The starting design is a 126-residue nanobody with no settled way of sitting on its target, ribosome modulation factor from Alloalcanivorax. Every structure and binding outcome here comes from prediction, and none has been measured.

Target sequence: MFEPTFEPTRDPFEKAYNRGCMWGMAGGGVGQCPYLDEALAEWWVQGWEAGAAAWRDRREPATSRDV

Starting nanobody: EVQLVESGGGLVQPGGSLRLSCAASGRTFDIIFMAWYRQAPGKGRELVAGIFDDGLPLYADSVKGRFTISRDNAKNTLYLQMNSLRPEDTAVYYCAAAEESLGNQPGAFVEDNGYWGQGTLVTVSS

Predicted structure:
């Protein structure tokens, strides 16, 4: 019997990505990655890069008056 | 769904201390990130400190070494201990919380997609 369906919320790599993304979107630095496992850290960093890019594309709240 | 209620704001002298609390209620089991933001007059809202469900904290550079964020998961309560307060810390402080699902949507900022309290005013002045 074969079941290809898995539980995405339990995927440790997806979790690492999402945490990295939330950290980057909050303005956090990449150096605060909590994972020692290189594979998990790699996913966390990828998430962080996406989140930090979104943070950077967003203008500084104190100086942004764009419309 | 999730309600956040801040307390502990008030008037304090420069160099003083203040402890903010944020009680969370409702559907809180999906919350993985909680944070304090502040908005000073004439400025945008900024992250002050945040904490993940595993206790990992984040601090703005302007408050490092003076502020400590903590979380009591048994009470669903977020805290901010503010020491060595300065006039520039004067702001409305907001508690914020974010569900796990925001982490898979780059660009889904807590400011626009999270749960927010009403704010509590902190004034640092004589």
């Amino acid at each position: 019997m074969f079941e290809p369906t898995f539980e995405p919320t339990r995927d440790p790599f997806e979790k690492a990505y999402n945490r990295g993304c939330m950290w980057g979107m909050a303005g956090g630095g990449v150096g605060q990655c909590p994972y020692l496992d290189e594979a998990l850290a790699e996913w966390w960093v990828q998430g962080w890069e996406a989140g930090a890019a979104a943070w950077r594309d967003r203008r500084e709240p104190a100086t942004s008056r764009d419309v | 769904e999730v309600q956040l209620v801040e307390s502990g704001g008030g008037l304090v002298q420069p160099g003083g201390s203040l402890r903010l609390s944020c009680a969370a209620s409702g559907r809180t089991f999906d919350i993985i990130f909680m944070a304090w933001y502040r908005q000073a007059p004439g400025k945008g809202r900024e992250l002050v400190a945040g904490i993940f469900d595993d206790g990992l904290p984040l601090y703005a550079d302007s408050v490092k070494g003076r502020f400590t964020i903590s979380r009591d998961n048994a009470k669903n309560t977020l805290y901010l201990q503010m020491n060595s307060l300065r006039p520039e810390d004067t702001a409305v402080y907001y508690c914020a919380a974010a569900e796990e699902s925001l982490g898979n949507q780059p660009g889904a900022f807590v400011e626009d997609n999270g749960y927010w309290g009403q704010g509590t005013l902190v004034t640092v002045s004589s």

Residues are numbered sequentially along each chain, not by an antibody scheme. Mutations are always in the binder, and each variant is built on and compared with the working design, the best so far.

What does p.Gly107Met + p.Phe109Trp do in the binder's long CDR3 loop? Predicted affinity stays about the same. Both mutations add hydrophobic bulk, which pays only if it can be buried, and the nanobody still has no reliable placement. The starting design remains the working design.

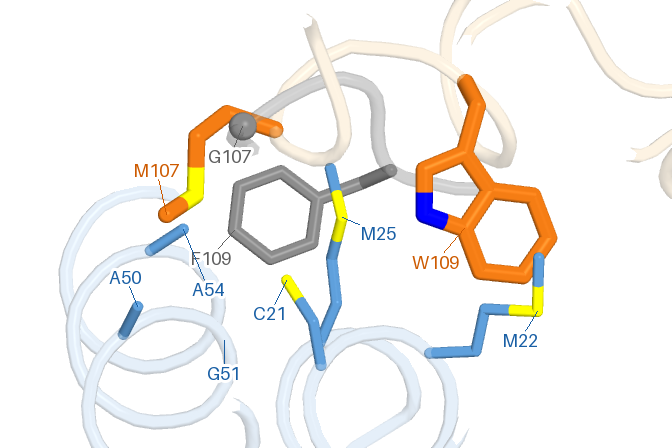
Overlay of p.Gly107Met + p.Phe109Trp near target Met22, Met25 and Ala54, with old side chains gray, new ones orange and target residues blue. In every panel, a dashed line is a polar contact in that particular model; the text follows the consensus of the predictions, so the two can differ.

How about p.Phe109Ile + p.Asp112Gln, in the same loop? This variant comes out level in the prediction. An aromatic ring becomes a smaller branched chain and a negative charge disappears, but the pose stays uncertain, leaving no contacts to interpret. Neither mutation is kept.

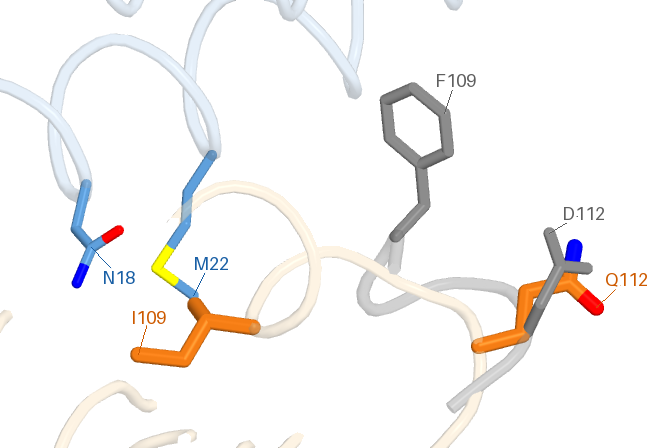
Overlay of p.Phe109Ile + p.Asp112Gln near target Asn18 and Met22.

What if CDR2 and CDR3 change together, with p.Leu58Phe + p.Gly103Gln? The pair is expected neither to help nor to hurt. Adding a ring to one loop and a polar amide to the other leaves the binding mode unresolved, so the starting design stays.

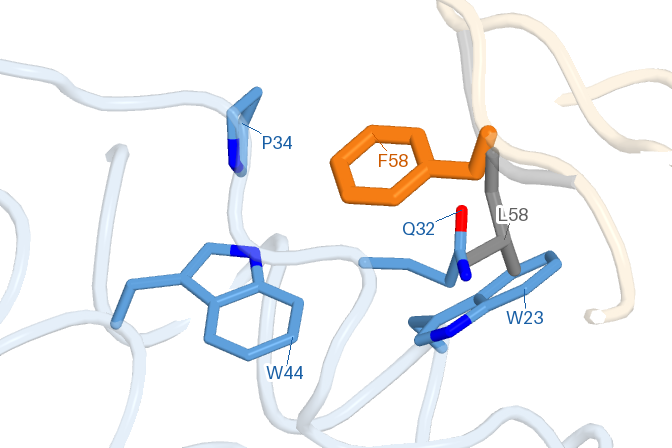
Overlay of p.Leu58Phe near target Trp23, Gln32, Pro34 and Trp44.

Where does p.Leu102Ile, in CDR3, leave us? Predicted affinity is essentially unchanged. Isoleucine moves a branch closer to the backbone while keeping leucine's size and greasiness. Neither version docks convincingly, and leucine stays.

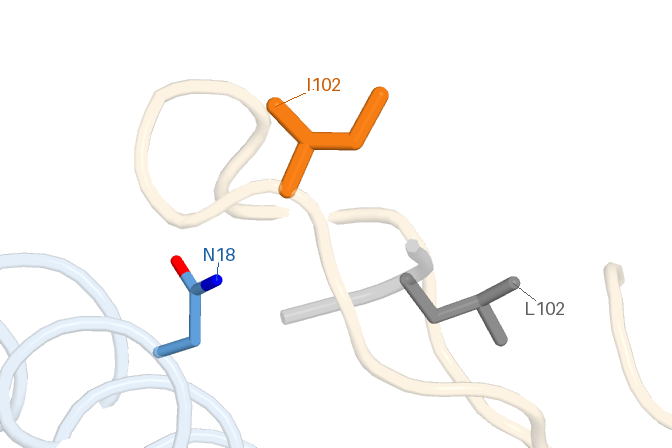
Overlay of p.Leu102Ile beside target Asn18.

What would you expect from p.Leu58Tyr + p.Pro106Ser, in CDR2 and CDR3? The prediction puts it about even with the working design. A pose does emerge: binder Tyr58 lies against target Trp23, Gln32, Pro34 and Trp44, a ring-rich patch that plausibly suits tyrosine, while binder Ser106 grazes target Met25. These contacts bring no overall advantage, and the pair is set aside.

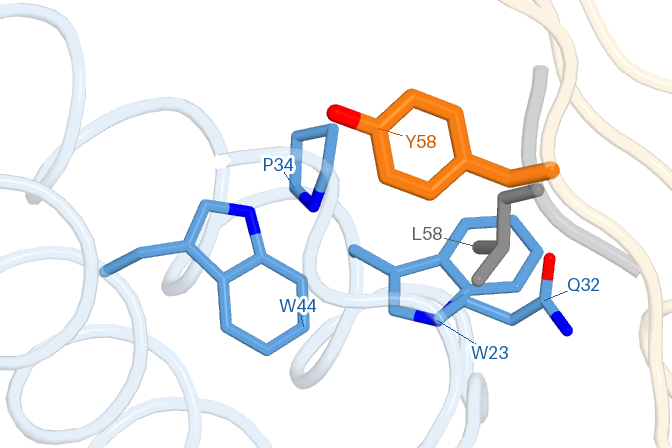
Overlay of p.Leu58Tyr against target Trp23, Gln32, Pro34 and Trp44.

And p.Leu56Ser + p.Gln105Asn, across the same two loops? Expected binding holds steady. Both side chains get shorter, and position 56 turns polar, but without a trustworthy pose before or after, we cannot say what either touches. We still have the starting design.

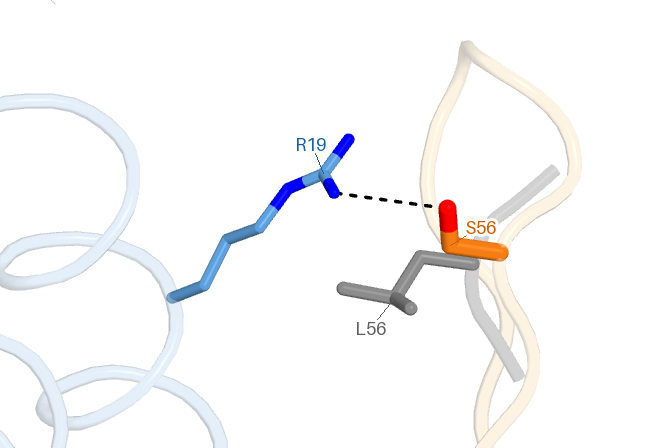
Overlay of p.Leu56Ser beside target Arg19.

How does p.Asp54Gln + p.Phe109Ile fare? It comes out ahead in the prediction and becomes the working design. The previously unplaced nanobody now has a defined pose. In CDR2, Gln54 hydrogen-bonds to target Arg19, and in CDR3, Ile109 nestles against the target's helical residues Met25, Ala54, Trp55 and Arg58. A compact hydrophobic group may fit there better than a broad ring. Yet Ile109 brought no gain when paired with Gln112, and neither of the present mutations is tested alone, so the credit belongs to the pair.

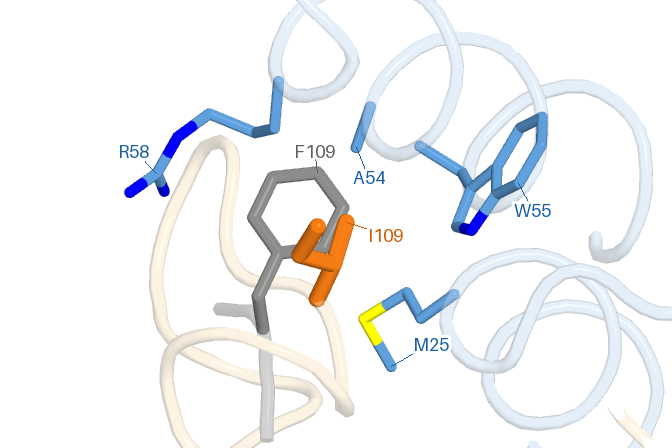
The p.Phe109Ile site among target Met25, Ala54, Trp55 and Arg58.

What happens with p.Ala108Tyr + p.Glu111Gln, nearby in CDR3? Predicted affinity decreases. Beforehand, binder Ala108 only brushes target Met25 and Ala54, and binder Glu111 has no consistent partner; afterward, the whole pose is uncertain. Tyrosine may crowd the loop, or the lost charge may matter, but we cannot separate the two. Both are dropped.

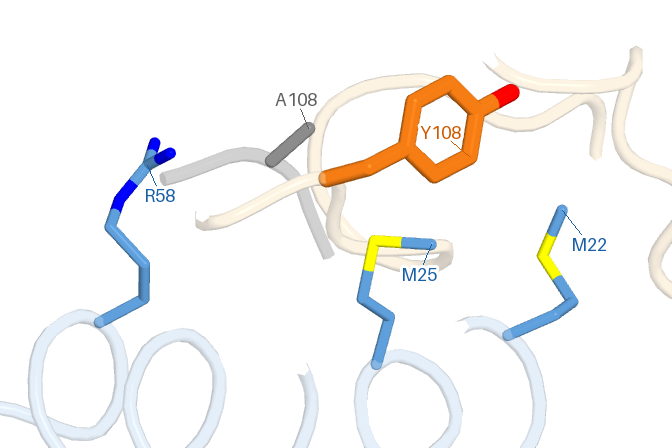
The p.Ala108Tyr site, laid onto the earlier pose near target Met22, Met25 and Arg58.

What does p.Gly103Leu do in CDR3? Predicted affinity increases greatly, and this becomes the working design, with Gln54 and Ile109 carried along. Glycine, having no side chain, makes only glancing contact with target Met22 and Met25. Leucine rests against Asn18, Cys21 and Met22 along one face of a target helix. This single mutation earns the credit, probably by covering exposed nonpolar surface and perhaps by restraining the loop. Glutamine here gave no gain earlier, though that was in the starting design and alongside another mutation.

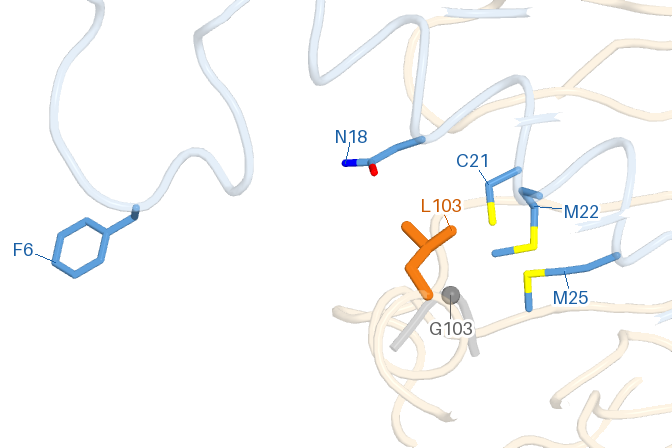
The p.Gly103Leu site with target Phe6, Asn18, Cys21, Met22 and Met25.

What comes of reversing a CDR3 charge with p.Glu100Arg? The prediction is about level. Binder Glu100 skims target Pro8, whereas Arg100 forms a salt bridge with target Glu7. Such a pairing may do little more than repay the cost of shedding water and immobilizing flexible side chains. The working design keeps its glutamate.

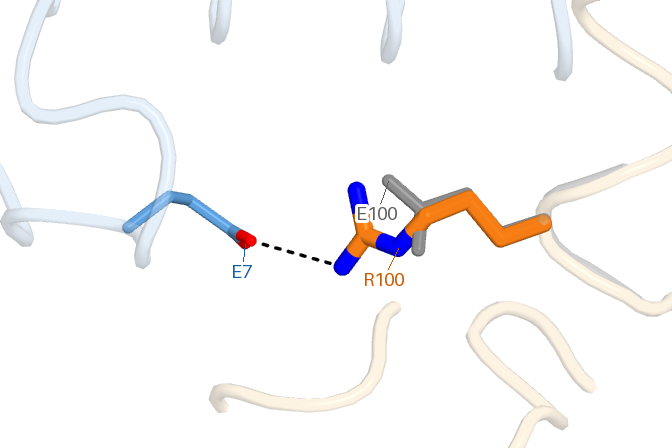
Overlay of p.Glu100Arg beside target Glu7.

And one position earlier, p.Glu99Pro? Predicted affinity hardly moves. Either residue makes only faint contact with target Met22, although the neighboring binder Glu100 gains a salt bridge to target Arg10. The loop apparently tolerates proline's rigidity, and again an added charge pair brings no clear benefit. The mutation is not carried forward.

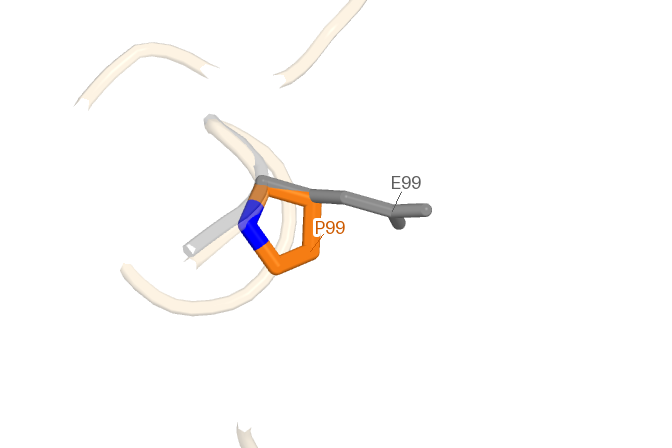
The p.Glu99Pro site, with no target residue close enough to draw.

How does p.Leu102Ile behave in the current working design? It ties in the prediction. Binder Leu102 leans on target Met25, and isoleucine reaches target Met22 as well. The two similar side chains seem to serve this nonpolar surface equally, so leucine remains.

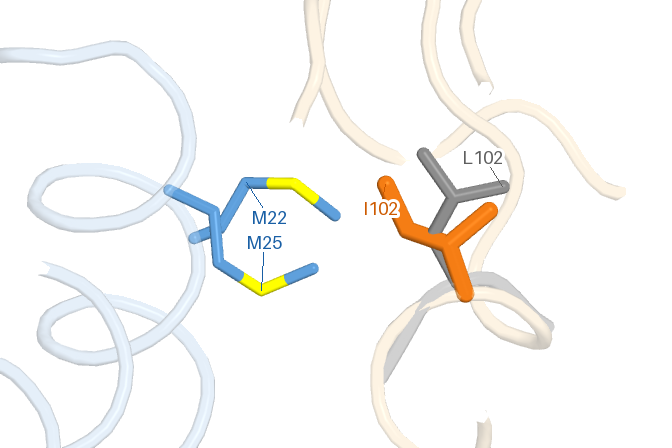
The p.Leu102Ile site beside target Met22 and Met25.

What about p.Phe33Arg + p.Phe52Arg, in CDR1 and CDR2? The variant falls far behind in the prediction and is discarded. Binder Phe33 covers target Met22, Trp23 and Ala26, while binder Phe52 lies against target Arg19 and Met22. With the arginines, no dependable pose survives. The likely trouble is positive charge placed on a greasy patch and beside the target's own Arg19, though we cannot tell which mutation costs more.

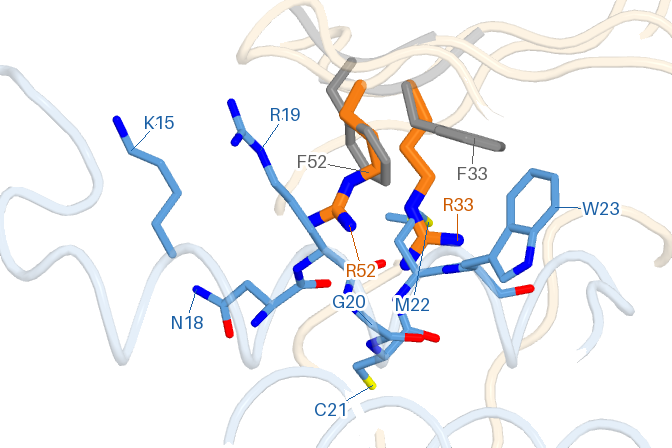
The p.Phe33Arg + p.Phe52Arg sites, laid onto the earlier pose near target Arg19, Met22 and Trp23.

What does an unbranched chain do in CDR3, with p.Leu102Met? No real change in binding is expected. Methionine keeps leucine's contact with target Met25 and adds target Met22, while binder Ile109 also settles against that Met25. Leucine, isoleucine and methionine thus look interchangeable here, and the working design stands.

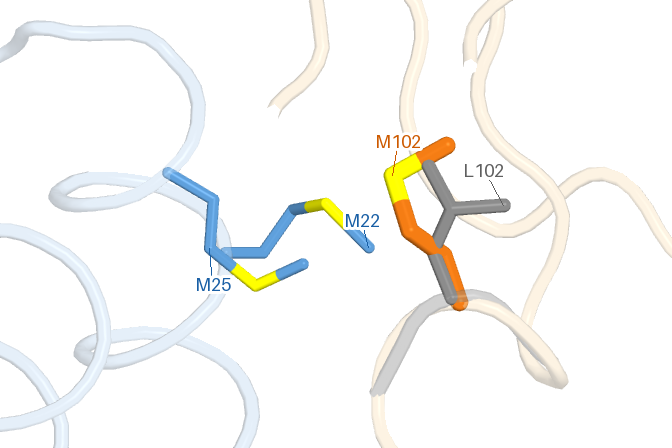
The p.Leu102Met site beside target Met22 and Met25.

How does p.Asp112Trp, toward the end of CDR3, turn out? Predicted affinity decreases sharply. Binder Asp112 forms a salt bridge with target Arg58; tryptophan cannot, and the nanobody loses its defined placement. This charge pair may anchor the loop, although the bulk of the new ring could also be to blame. Aspartate stays. Its removal might also explain why Ile109 showed no benefit alongside Gln112, but that is an inference.

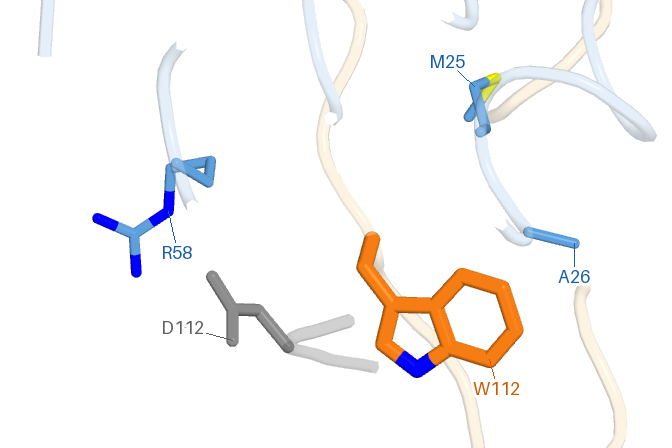
The p.Asp112Trp site, laid onto the earlier pose near target Met25, Ala26 and Arg58.

Where would you place p.Gln54Ile + p.Ala108Leu, in CDR2 and CDR3? It comes out behind in the prediction. By now binder Gln54 only grazes target Lys15 and Arg19. Isoleucine sits more closely against that arginine, but binder Leu56 loses its own hold on it. Binder Leu108 brushes target Met25 and Ala54, as alanine does, and adds a light touch on Arg58. The extra hydrophobic bulk seems to trade one contact for another, and neither mutation is kept.

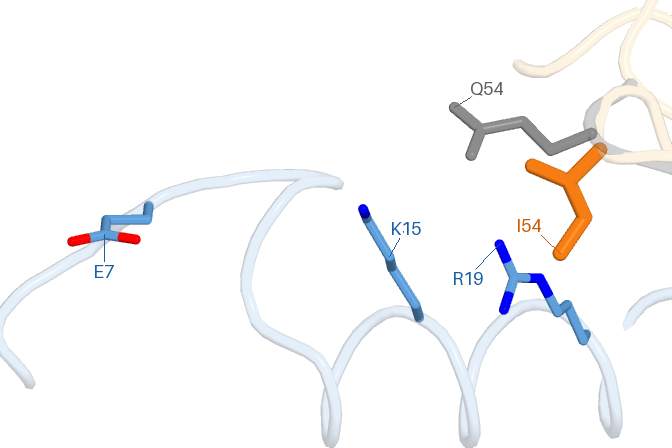
The p.Gln54Ile site near target Glu7, Lys15 and Arg19.

What follows from changing two CDR3 neighbors, p.Ile109Ser + p.Val110Leu? Together they are expected to hurt. Binder Ile109 fits against target Ala54, Trp55 and Arg58, whereas the small, polar serine merely skims target Met25. Binder Leu110 preserves valine's backbone hydrogen bond with target Met25 and its contact with Ala26, but no longer packs against Met25. A salt bridge that binder Glu111 makes with target Arg59 in the working design also disappears. The loop probably sits less snugly, and the pair is rejected.

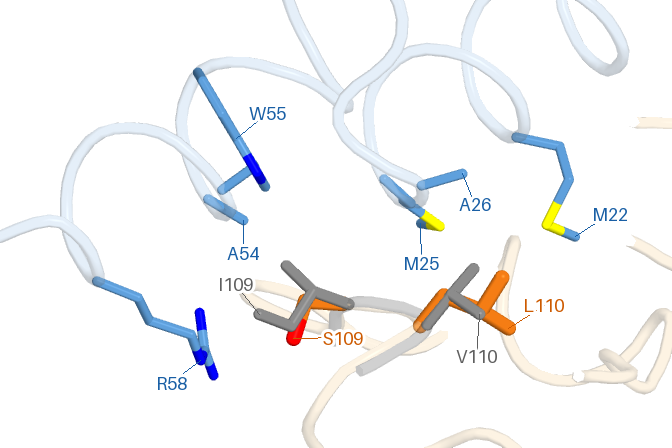
The p.Ile109Ser + p.Val110Leu sites with target Met25, Ala26, Ala54, Trp55 and Arg58.

How about p.Leu102Phe + p.Gly107Arg, also in CDR3? Predicted affinity decreases, so the working design holds. Phenylalanine rests on target Met25 just as leucine does. Where binder Gly107 lightly touches target Ala54 and Arg58, arginine gains a salt bridge to target Asp57 and a backbone hydrogen bond with Arg58. These contacts do not explain the decline; lost glycine flexibility or an awkward ring is possible.

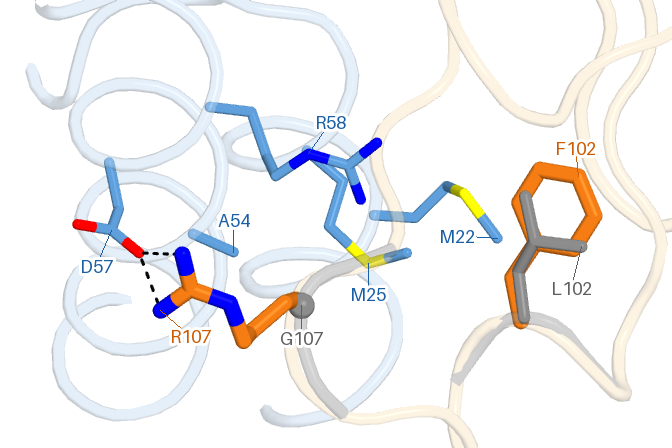
The p.Leu102Phe + p.Gly107Arg sites near target Met25, Asp57 and Arg58.

What do p.Leu56Phe + p.Ala98Met do in CDR2 and CDR3? The variant lands behind in the prediction and is not adopted. Binder Phe56 adds target Tyr35 to leucine's contacts with Arg19 and Pro34, and binder Met98 adds target Met25 to alanine's contact with Met22. Meanwhile, binder Glu111 exchanges its salt bridge with target Arg59 for contact with Trp55. The larger side chains may shift the interface enough to cost more than they add.

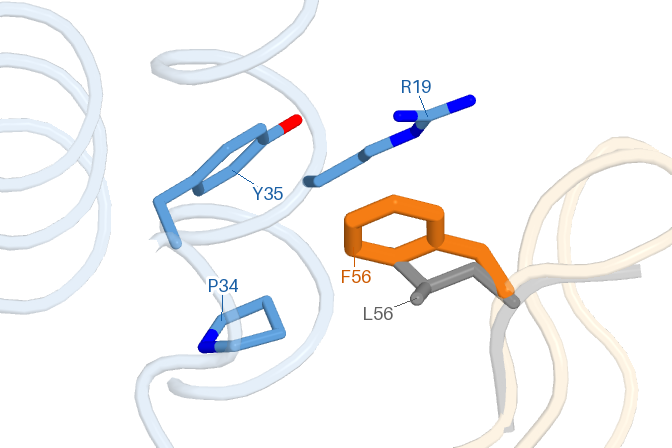
The p.Leu56Phe site against target Arg19, Pro34 and Tyr35.

The best design overall is therefore p.Asp54Gln + p.Gly103Leu + p.Phe109Ile. It comes out far ahead of the start in the prediction, with an interface modelled at moderate confidence.

Final nanobody: EVQLVESGGGLVQPGGSLRLSCAASGRTFDIIFMAWYRQAPGKGRELVAGIFDQGLPLYADSVKGRFTISRDNAKNTLYLQMNSLRPEDTAVYYCAAAEESLLNQPGAIVEDNGYWGQGTLVTVSS

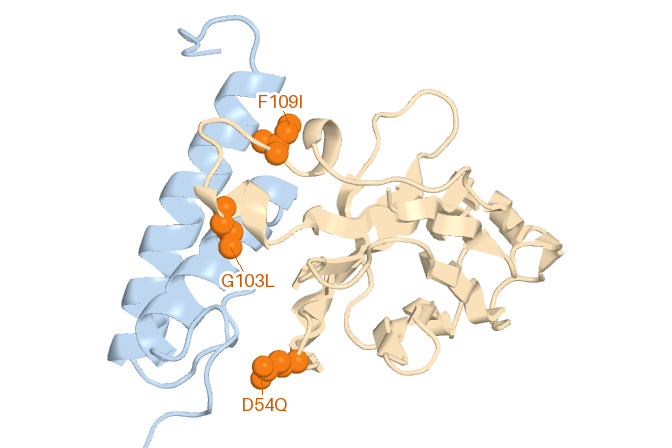
The whole final complex, with the target pale blue, the binder pale orange and the side chains that differ from the start as orange spheres.

So what does this target want from a binder? The predictions favor hydrophobic cover for the target helix bearing Met22, Trp23, Met25 and Ala26. Binder Leu103 has the clearest support, with the rings of Phe33 and Phe52 supported as a pair. The binder's Ile32, Ala98 and Val110 add to that cover, as does leucine, isoleucine or methionine at 102, and Val110 also makes a backbone hydrogen bond to target Met25. Binder Leu56 and Leu58 extend the surface to target Pro34. The framework contributes too, through Leu47 against target Trp23 and Ala26, and through hydrogen bonds from Tyr37 to the target's Ala26 backbone and from Asp61 to its Gln32.

Around target Ala54 to Arg59, the predictions favor a compact hydrophobic side chain with acids nearby: binder Ile109, which enters together with Gln54, plus Asp112 paired with target Arg58 and Glu111 with target Arg59. They disfavor replacing the aromatic pair with arginines, putting tryptophan at 112, or combining serine at 109 with leucine at 110. Variants of the docked designs that enlarge binder positions 56, 98, 107 or 108 also fall behind, though always with two mutations at once. Extra salt bridges from position 100 offer no expected gain, so the predictions favor filling the nonpolar patch while preserving the charge pairs beside it.